# Reading a nanobody interface with PhnG

The starting design is a nanobody that sits against helices and a strand of its target, PhnG (alpha-D-ribose 1-methylphosphonate 5-triphosphate synthase subunit PhnG). All structures and binding effects here are computed, so however plausible, they remain unmeasured.

Target: MTSGEVHEQERRKAAMAVLAHASGEDIVRLMATSGLPLDAEMLRGPECGLVTVRGRIGGGGAPFNVGEASVTRATARVASGVVGHAYALGRDKEKARLAAIADALWQEPEHQETLEAKVLAPLRQGLDQARDVKRAETAATKVDFFTMVRGED

Starting design: QVQLQESGGGLVQAGGSLRLSCTVSGRTFSTILSGWFRQAAGKGREFVAAMSSDGSKTYHTDSVKGRFTISKDSAKNTMYLQMNSLKPEDTAVYYCAHLASYSSGGSDYTYYNWGQGTQVTVSS

Folding the sequences together gives this model.
Amino acid sequence: MTSGEVHEQERRKAAMAVLAHASGEDIVRLMATSGLPLDAEMLRGPECGLVTVRGRIGGGGAPFNVGEASVTRATARVASGVVGHAYALGRDKEKARLAAIADALWQEPEHQETLEAKVLAPLRQGLDQARDVKRAETAATKVDFFTMVRGED
Amino acid sequence: QVQLQESGGGLVQAGGSLRLSCTVSGRTFSTILSGWFRQAAGKGREFVAAMSSDGSKTYHTDSVKGRFTISKDSAKNTMYLQMNSLKPEDTAVYYCAHLASYSSGGSDYTYYNWGQGTQVTVSS
Repeated sequence: MTSGEVHEQERRKAAMAVLAHASGEDIVRLMATSGLPLDAEMLRGPECGLVTVRGRIGGGGAPFNVGEASVTRATARVASGVVGHAYALGRDKEKARLAAIADALWQEPEHQETLEAKVLAPLRQGLDQARDVKRAETAATKVDFFTMVRGED
Repeated sequence: QVQLQESGGGLVQAGGSLRLSCTVSGRTFSTILSGWFRQAAGKGREFVAAMSSDGSKTYHTDSVKGRFTISKDSAKNTMYLQMNSLKPEDTAVYYCAHLASYSSGGSDYTYYNWGQGTQVTVSS
């Protein structure tokens, strides 16, 4: 994998982390009003499942099960055939649906700029404002991408 | 297939008012968000106003806040855009749109439905 490919994957993960931390209502509003082509076939979900949450005592101890959390996942194929994926903590199906579509659109050069300007930048600005109030630290906004999905029923 | 039909456009003097209507016909789908867009001659399509599926939340682009109001009559399957204090820069073709989801043949789809558009012309 080249340096350029690693940088592009890091940019994609960072962009999708903005969607993971944003409210579903804001994502629906901004995606729907962006003018982006949102037509898609859902190859998976949106569907809810449970994941095991694991932790460590003192940072160095053996991991143990803390409990279970709800996760919603989706996979979308947009009109170009590009496939996007998303996971969202909780049971917000429309958030996962639109985040998966956004992930696909982000991979398309002709749509990446619009997605950034109309969706990601406004969301990022809102997250920065919450952090400035000192109640939304980076640690409190754990990335959903590390949550393992288990026991799908 | 669902069809969206706009009406209520026309010619009006600056400062005047118009009410646009968008009527849904055909099969009703799960609407995620619905609203109005406009396209002035030689420009791209831009967002004007939108509402959530249950009508509890509305959104307006800054240039129309306080002048335009989006609403709906669920019994008539009709969405409205009340446009007051119209300005020449509001001149455009206005489109209603629905972002919707539906299931067909075991697959789930997301797509926009668009109307044909109605011309609004505001003279100075």

Numbering runs sequentially along each chain, without an antibody scheme, and mutations always belong to the binder. In CDR3, Asp108 and Thr110 pair their backbones with target Met42 and Ala40. CDR1, CDR2 and framework residues Phe37 and Phe47 cover the target helix spanning Glu25 to Thr33.

## The CDR1 contact with target Glu94

Candidate 1: Binder Ile32 rests against target Glu94. What does I32Y do?

Prediction: The mutation is predicted to be damaging. No reliable binding arrangement emerges, perhaps because the ring is too bulky here.

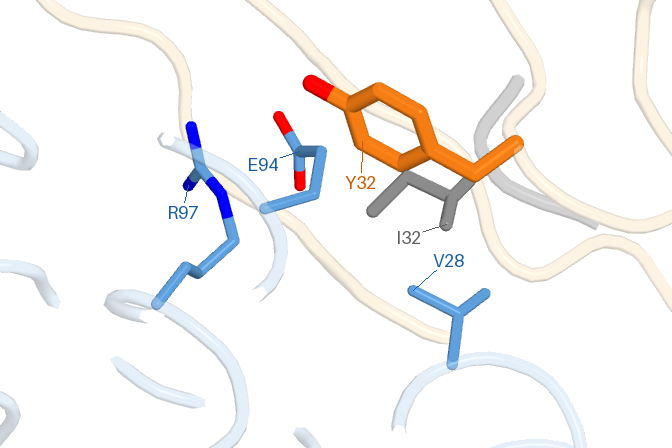
I32Y overlaid on the earlier pose near target Val28, Glu94 and Arg97, with the old side chain gray, the new orange and target residues blue. The close-ups each come from a single predicted structure, whose polar contacts are dashed; the text counts only contacts that most of the models share.

Candidate 2: What about the smaller I32V at the same contact?

Prediction: This too is predicted to be damaging, and the binder's placement is uncertain. With larger and smaller residues both faring worse, isoleucine's shape may matter.

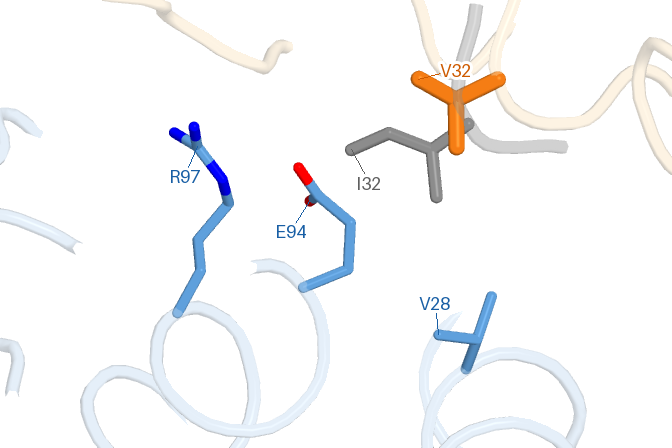
I32V overlaid on the earlier pose near target Val28, Glu94 and Arg97.

## The helix face and neighboring strand

Candidate 3: Binder Tyr59 hydrogen-bonds to target Glu25 and touches Arg29, while binder Tyr112 meets target Ala32 and Leu38, bonding to the alanine's backbone. How do Y59W and Y112L fare?

Prediction: The pair is predicted to be strongly advantageous and gives the new working design. Trp59 lies against target Glu25 and Arg29, and binder Leu33 now also reaches that arginine. Leu112 touches target Leu38 and forms a backbone hydrogen bond with Asp39. Better packing may outweigh the lost tyrosine bonds, though neither mutation can be credited alone.

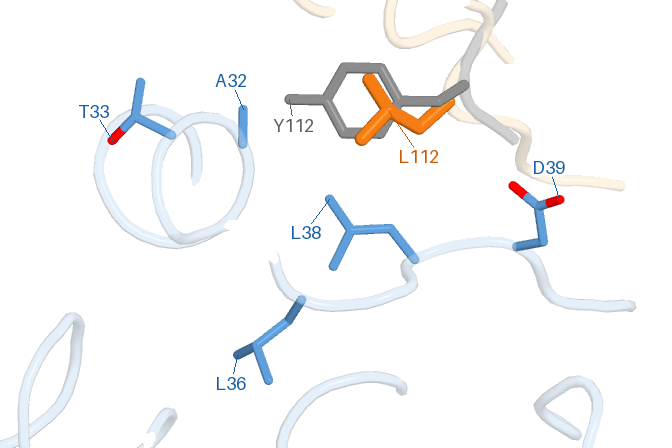
Y112L beside target Ala32, Leu38 and Asp39.

Candidate 4: Binder Ala50 grazes target Thr33, binder Asp108 pairs with target Met42 and salt-bridges Arg97, and binder Tyr109 touches target Glu41. What follows from A50L, D108M and Y109P?

Prediction: Together they are predicted to be severely damaging, with no dependable complex. Methionine cannot form the salt bridge, and proline may distort the backbone pairing.

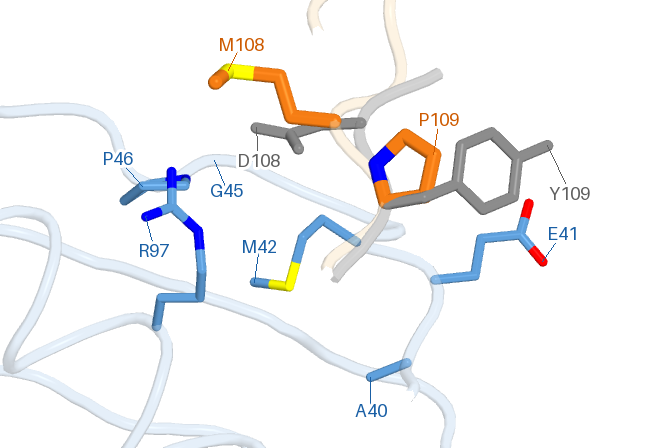
D108M and Y109P with target Glu41, Met42 and Arg97.

Candidate 5: Binder Leu33 nestles against target Val28, Arg29 and Ala32. How does L33M compare?

Prediction: Methionine is predicted to be advantageous and joins the working design. Its partners are unchanged, so they do not explain the gain; its flexible chain may simply fit better.

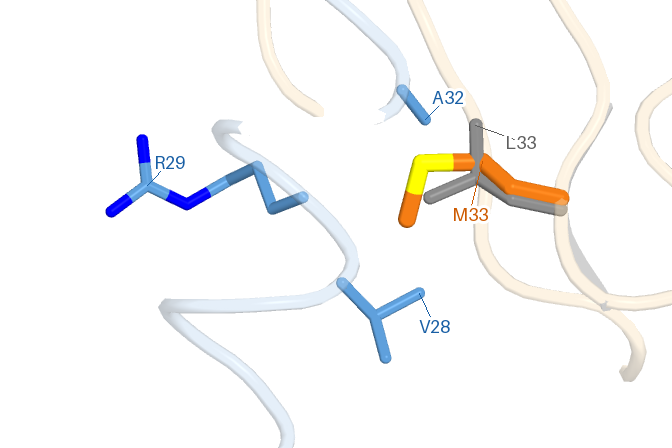
L33M against target Val28, Arg29 and Ala32.

Candidate 6: Binder Trp59 covers target Glu25 and Arg29, binder Ser107 skims target Glu41, and binder Tyr111 leans on target Asp39. What do W59Y, S107T and Y111S bring?

Prediction: The combination is predicted to be advantageous, and all three carry forward. Tyr59 regains its hydrogen bond to target Glu25, Thr107 sits against target Glu41, and Ser111 hardly reaches target Asp39. The restored bond and threonine's extra methyl group could both contribute.

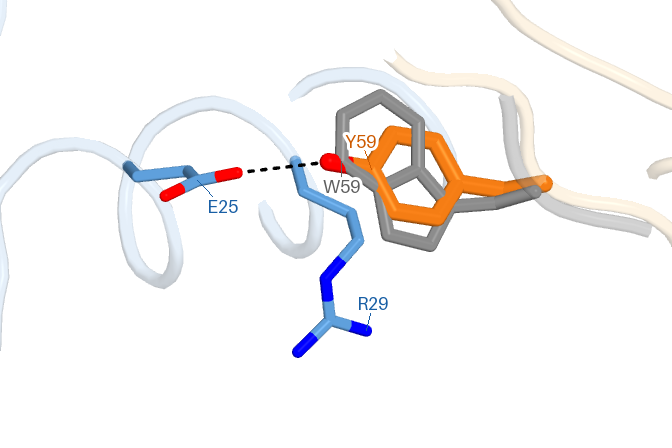
W59Y beside target Glu25 and Arg29.

Candidate 7: Binder Ile32 meets target Glu94, binder Tyr59 bonds to target Glu25, and binder Leu112 contacts target Leu38 and Asp39. What happens with I32L, Y59L and L112F?

Prediction: This set is predicted to be highly damaging. Leu32 and Phe112 keep the same partners, while Leu59 touches target Arg29 but cannot hydrogen-bond to Glu25. That loss or the altered shapes may be responsible.

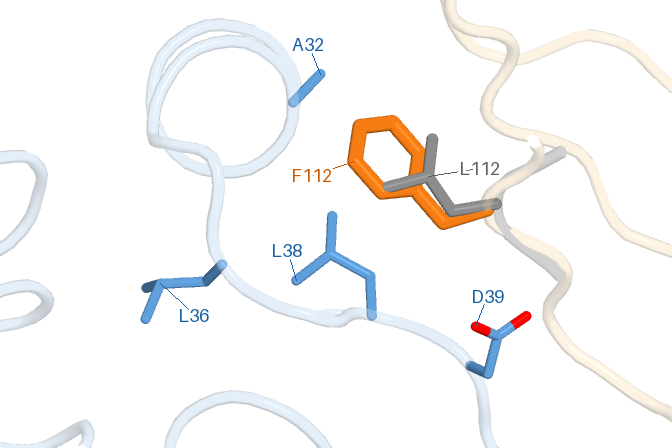
L112F near target Ala32, Leu38 and Asp39.

## Around target Arg97 and Leu38

Candidate 8: Binder Ser101 brushes target Arg97, binder Asp108 salt-bridges it, and binder Leu112 adjoins target Leu38. How do S101R, D108Y and L112Y perform?

Prediction: They are predicted to be very damaging. Arg101 gains a salt bridge to target Glu94 and Tyr112 bonds to the target Ala32 backbone. However, target Arg97 loses its salt bridge and its hydrogen bond to binder Thr110, and now has Arg101 close by. Trading polar partners for a like charge probably outweighs the gains.

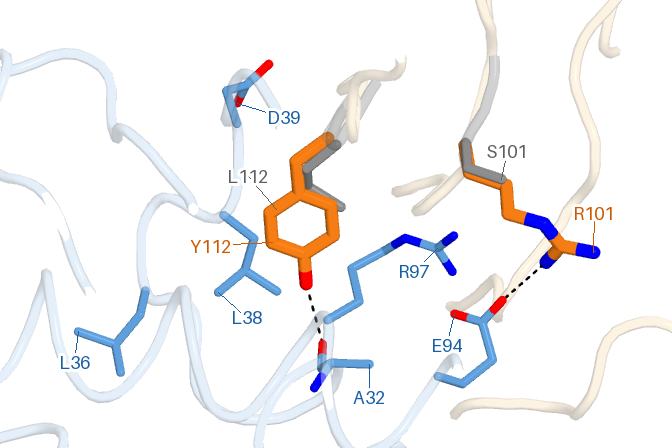
L112Y and S101R with target Ala32, Leu38, Glu94 and Arg97.

Candidate 9: Binder Ile32 touches target Glu94, binder Met33 covers target Val28, Arg29 and Ala32, and binder Ser111 grazes target Asp39. What comes of I32R, M33W and S111K?

Prediction: The result is predicted to be strongly damaging. Trp33 keeps the helix contacts and Lys111 salt-bridges target Asp39. Arg32 still meets target Glu94 but brings positive charge near target Arg97, so repulsion is a possible cause, as is tryptophan's bulk.

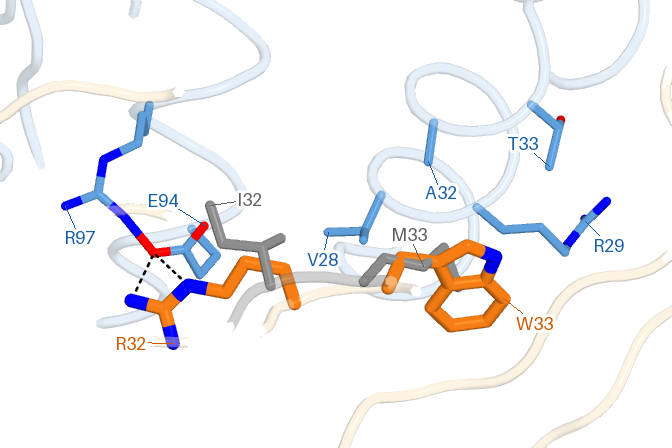
M33W and I32R with target Val28, Arg29, Glu94 and Arg97.

Candidate 10: Binder Thr110 pairs with target Ala40, touches Arg97 and Ile101, and hydrogen-bonds to that arginine. What does T110I change?

Prediction: Isoleucine is predicted to be damaging. Backbone pairing and packing persist, but the bond to target Arg97 disappears, suggesting that threonine's hydroxyl matters.

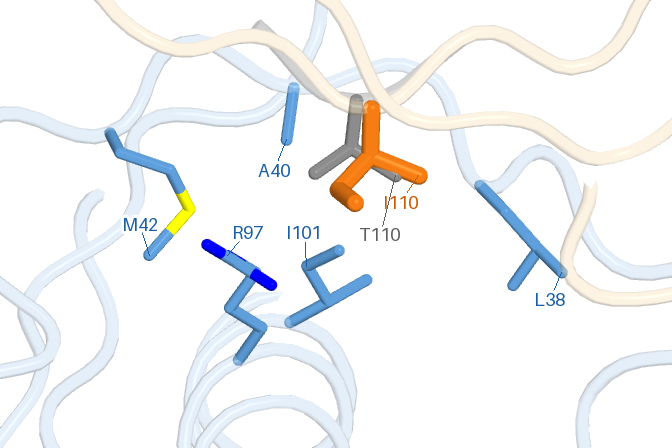
T110I beside target Ala40, Arg97 and Ile101.

Candidate 11: Binder Tyr59 contacts target Glu25 and Arg29, binder Leu99 meets target Ala32 and Leu38, and binder Leu112 shares that leucine. What about Y59K, L99N and L112F?

Prediction: The trio is predicted to be severely damaging, leaving the binding mode unresolved. Polar asparagine may suit the hydrophobic patch poorly, and lysine may repel target Arg29.

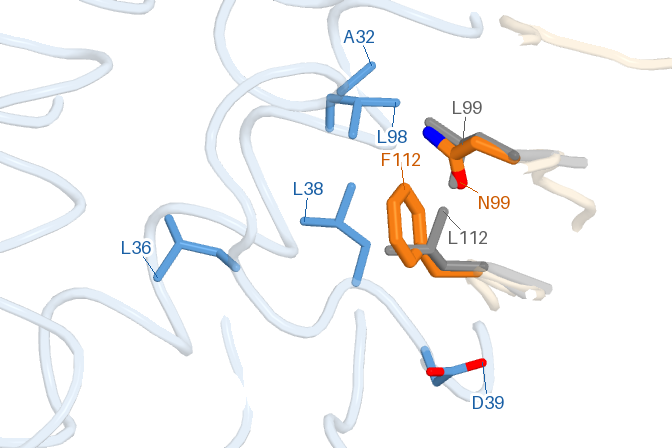
L112F and L99N overlaid on the earlier pose near target Ala32, Leu38 and Leu98.

Candidate 12: Binder Asp108 pairs with target Met42 and salt-bridges Arg97. How does the longer D108E fare?

Prediction: Glutamate is predicted to be tolerated, with essentially no change, and the working design keeps aspartate. All its contacts survive, so charge seems to matter more than length.

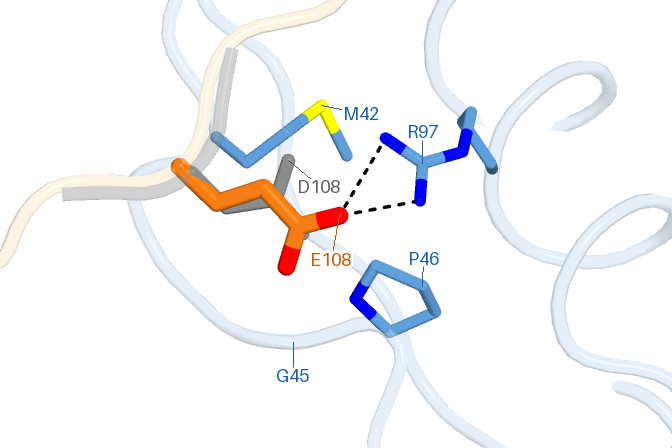
D108E beside target Met42 and Arg97.

## CDR2 and the contacts along the helix

Candidate 13: Binder Ile32 rests on target Glu94, binder Tyr59 bonds to target Glu25, and binder Ser111 skims target Asp39. What do I32D, Y59L and S111H produce?

Prediction: These mutations are predicted to be highly damaging, and no trustworthy placement emerges. Aspartate may repel target Glu94, while leucine lacks tyrosine's ring and hydroxyl.

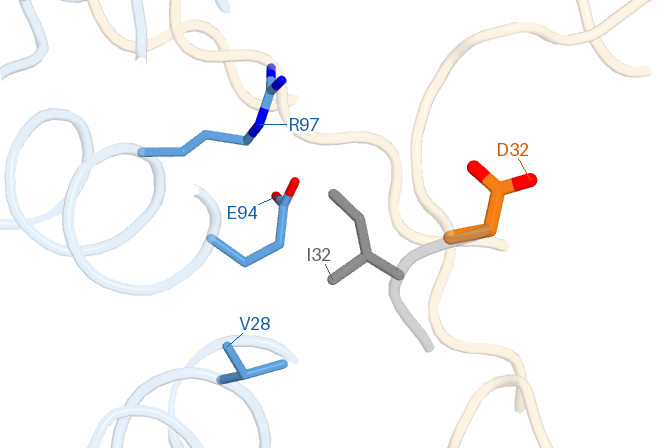
I32D overlaid on the earlier pose near target Val28, Glu94 and Arg97.

Candidate 14: Binder Lys57 salt-bridges target Glu25, and binder Tyr59 hydrogen-bonds to it. What if K57Y and Y59K swap them?

Prediction: The exchange is predicted to be very damaging, with no convincing complex. Lysine may need position 57 to reach target Glu25 while avoiding Arg29.

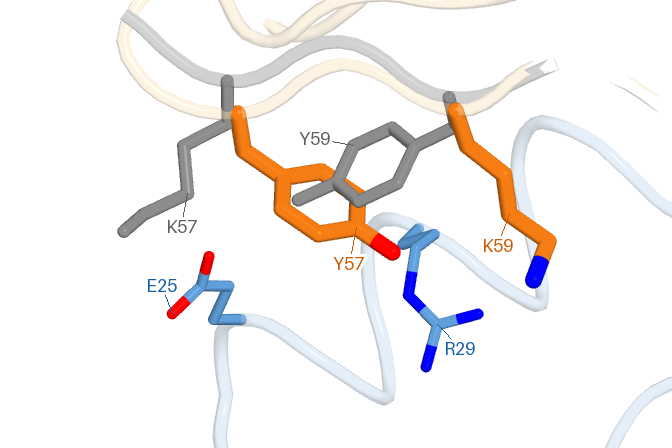
K57Y and Y59K overlaid on the earlier pose near target Glu25 and Arg29.

Candidate 15: Binder Ile32 meets target Glu94, binder Leu99 touches target Ala32 and Leu38, and binder Ser111 brushes target Asp39. How do I32V, L99N and S111F compare?

Prediction: Jointly they are predicted to be strongly damaging, and their contacts are uncertain. I32V alone is unfavorable in the starting design, and lost hydrophobic packing at 99 may add to the cost.

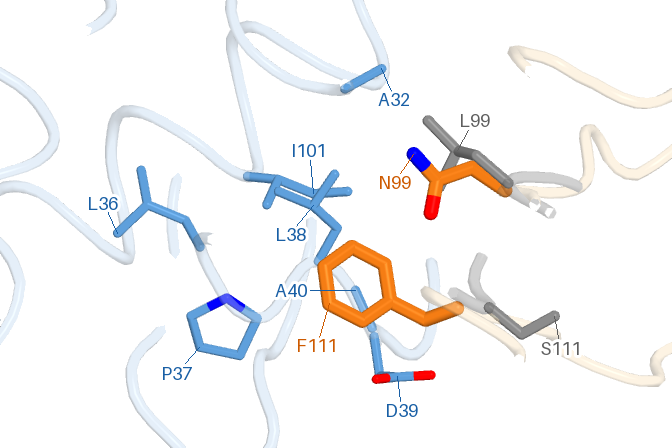
S111F and L99N overlaid on the earlier pose near target Ala32, Leu38 and Asp39.

Candidate 16: Binder Tyr59 bonds to target Glu25 and lies against Arg29. What does Y59R do?

Prediction: Arginine is predicted to be severely damaging, with no reliable docking. Although it could attract target Glu25, losing the ring and adding positive charge beside target Arg29 probably cost more.

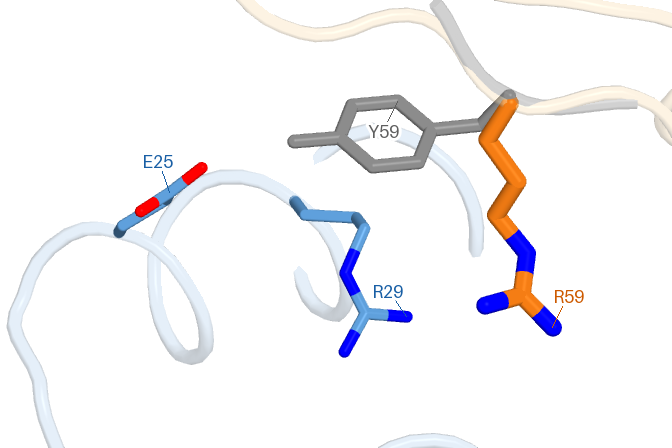
Y59R overlaid on the earlier pose near target Glu25 and Arg29.

Candidate 17: Binder Leu99 presses against target Ala32 and Leu38. What is the effect of L99P?

Prediction: Proline is predicted to be highly damaging, and the binder cannot be placed with confidence. It may both remove packing and distort the base of CDR3.

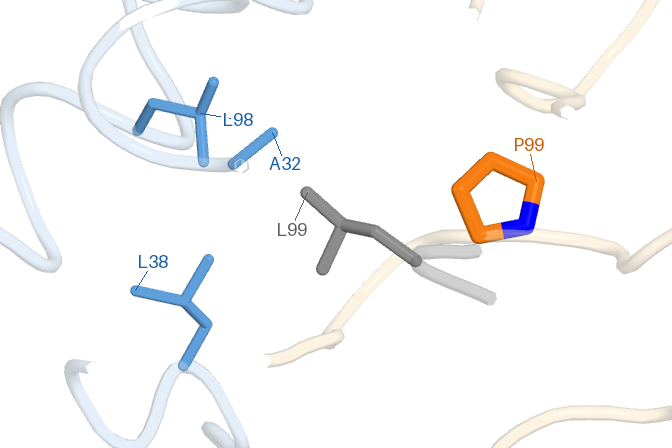
L99P beside target Ala32, Leu38 and Leu98.

## The whole interface

The best design overall is candidate 6, carrying L33M, S107T, Y111S and Y112L. Relative to the start, this set is predicted to be strongly advantageous, and its interface is modelled with confidence.

Final design: QVQLQESGGGLVQAGGSLRLSCTVSGRTFSTIMSGWFRQAAGKGREFVAAMSSDGSKTYHTDSVKGRFTISKDSAKNTMYLQMNSLKPEDTAVYYCAHLASYSSGGTDYTSLNWGQGTQVTVSS

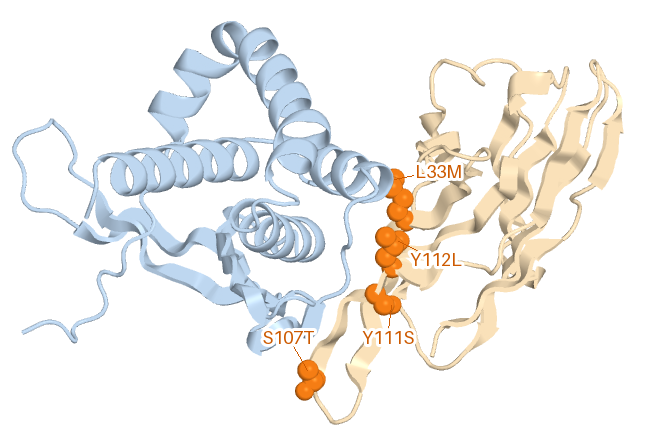
The final complex, with the target pale blue, the binder pale orange and side chains that differ from the start as orange spheres.

Along the target's helix and adjoining loop, the predictions favor hydrophobic binder residues: methionine at 33 and leucine at 99 and 112, although Leu112, like Thr107 and Ser111, is supported only in combination. Beside target Glu25 and Arg29, they favor binder Lys57 and an aromatic residue at 59. In CDR3, they favor intact backbone pairing, with an acid at 108 and threonine at 110 to engage target Arg97.

The predictions disfavor replacing binder Ile32, placing positive charge near target Arg29 or Arg97, removing the latter's polar partners, and putting proline at binder position 99.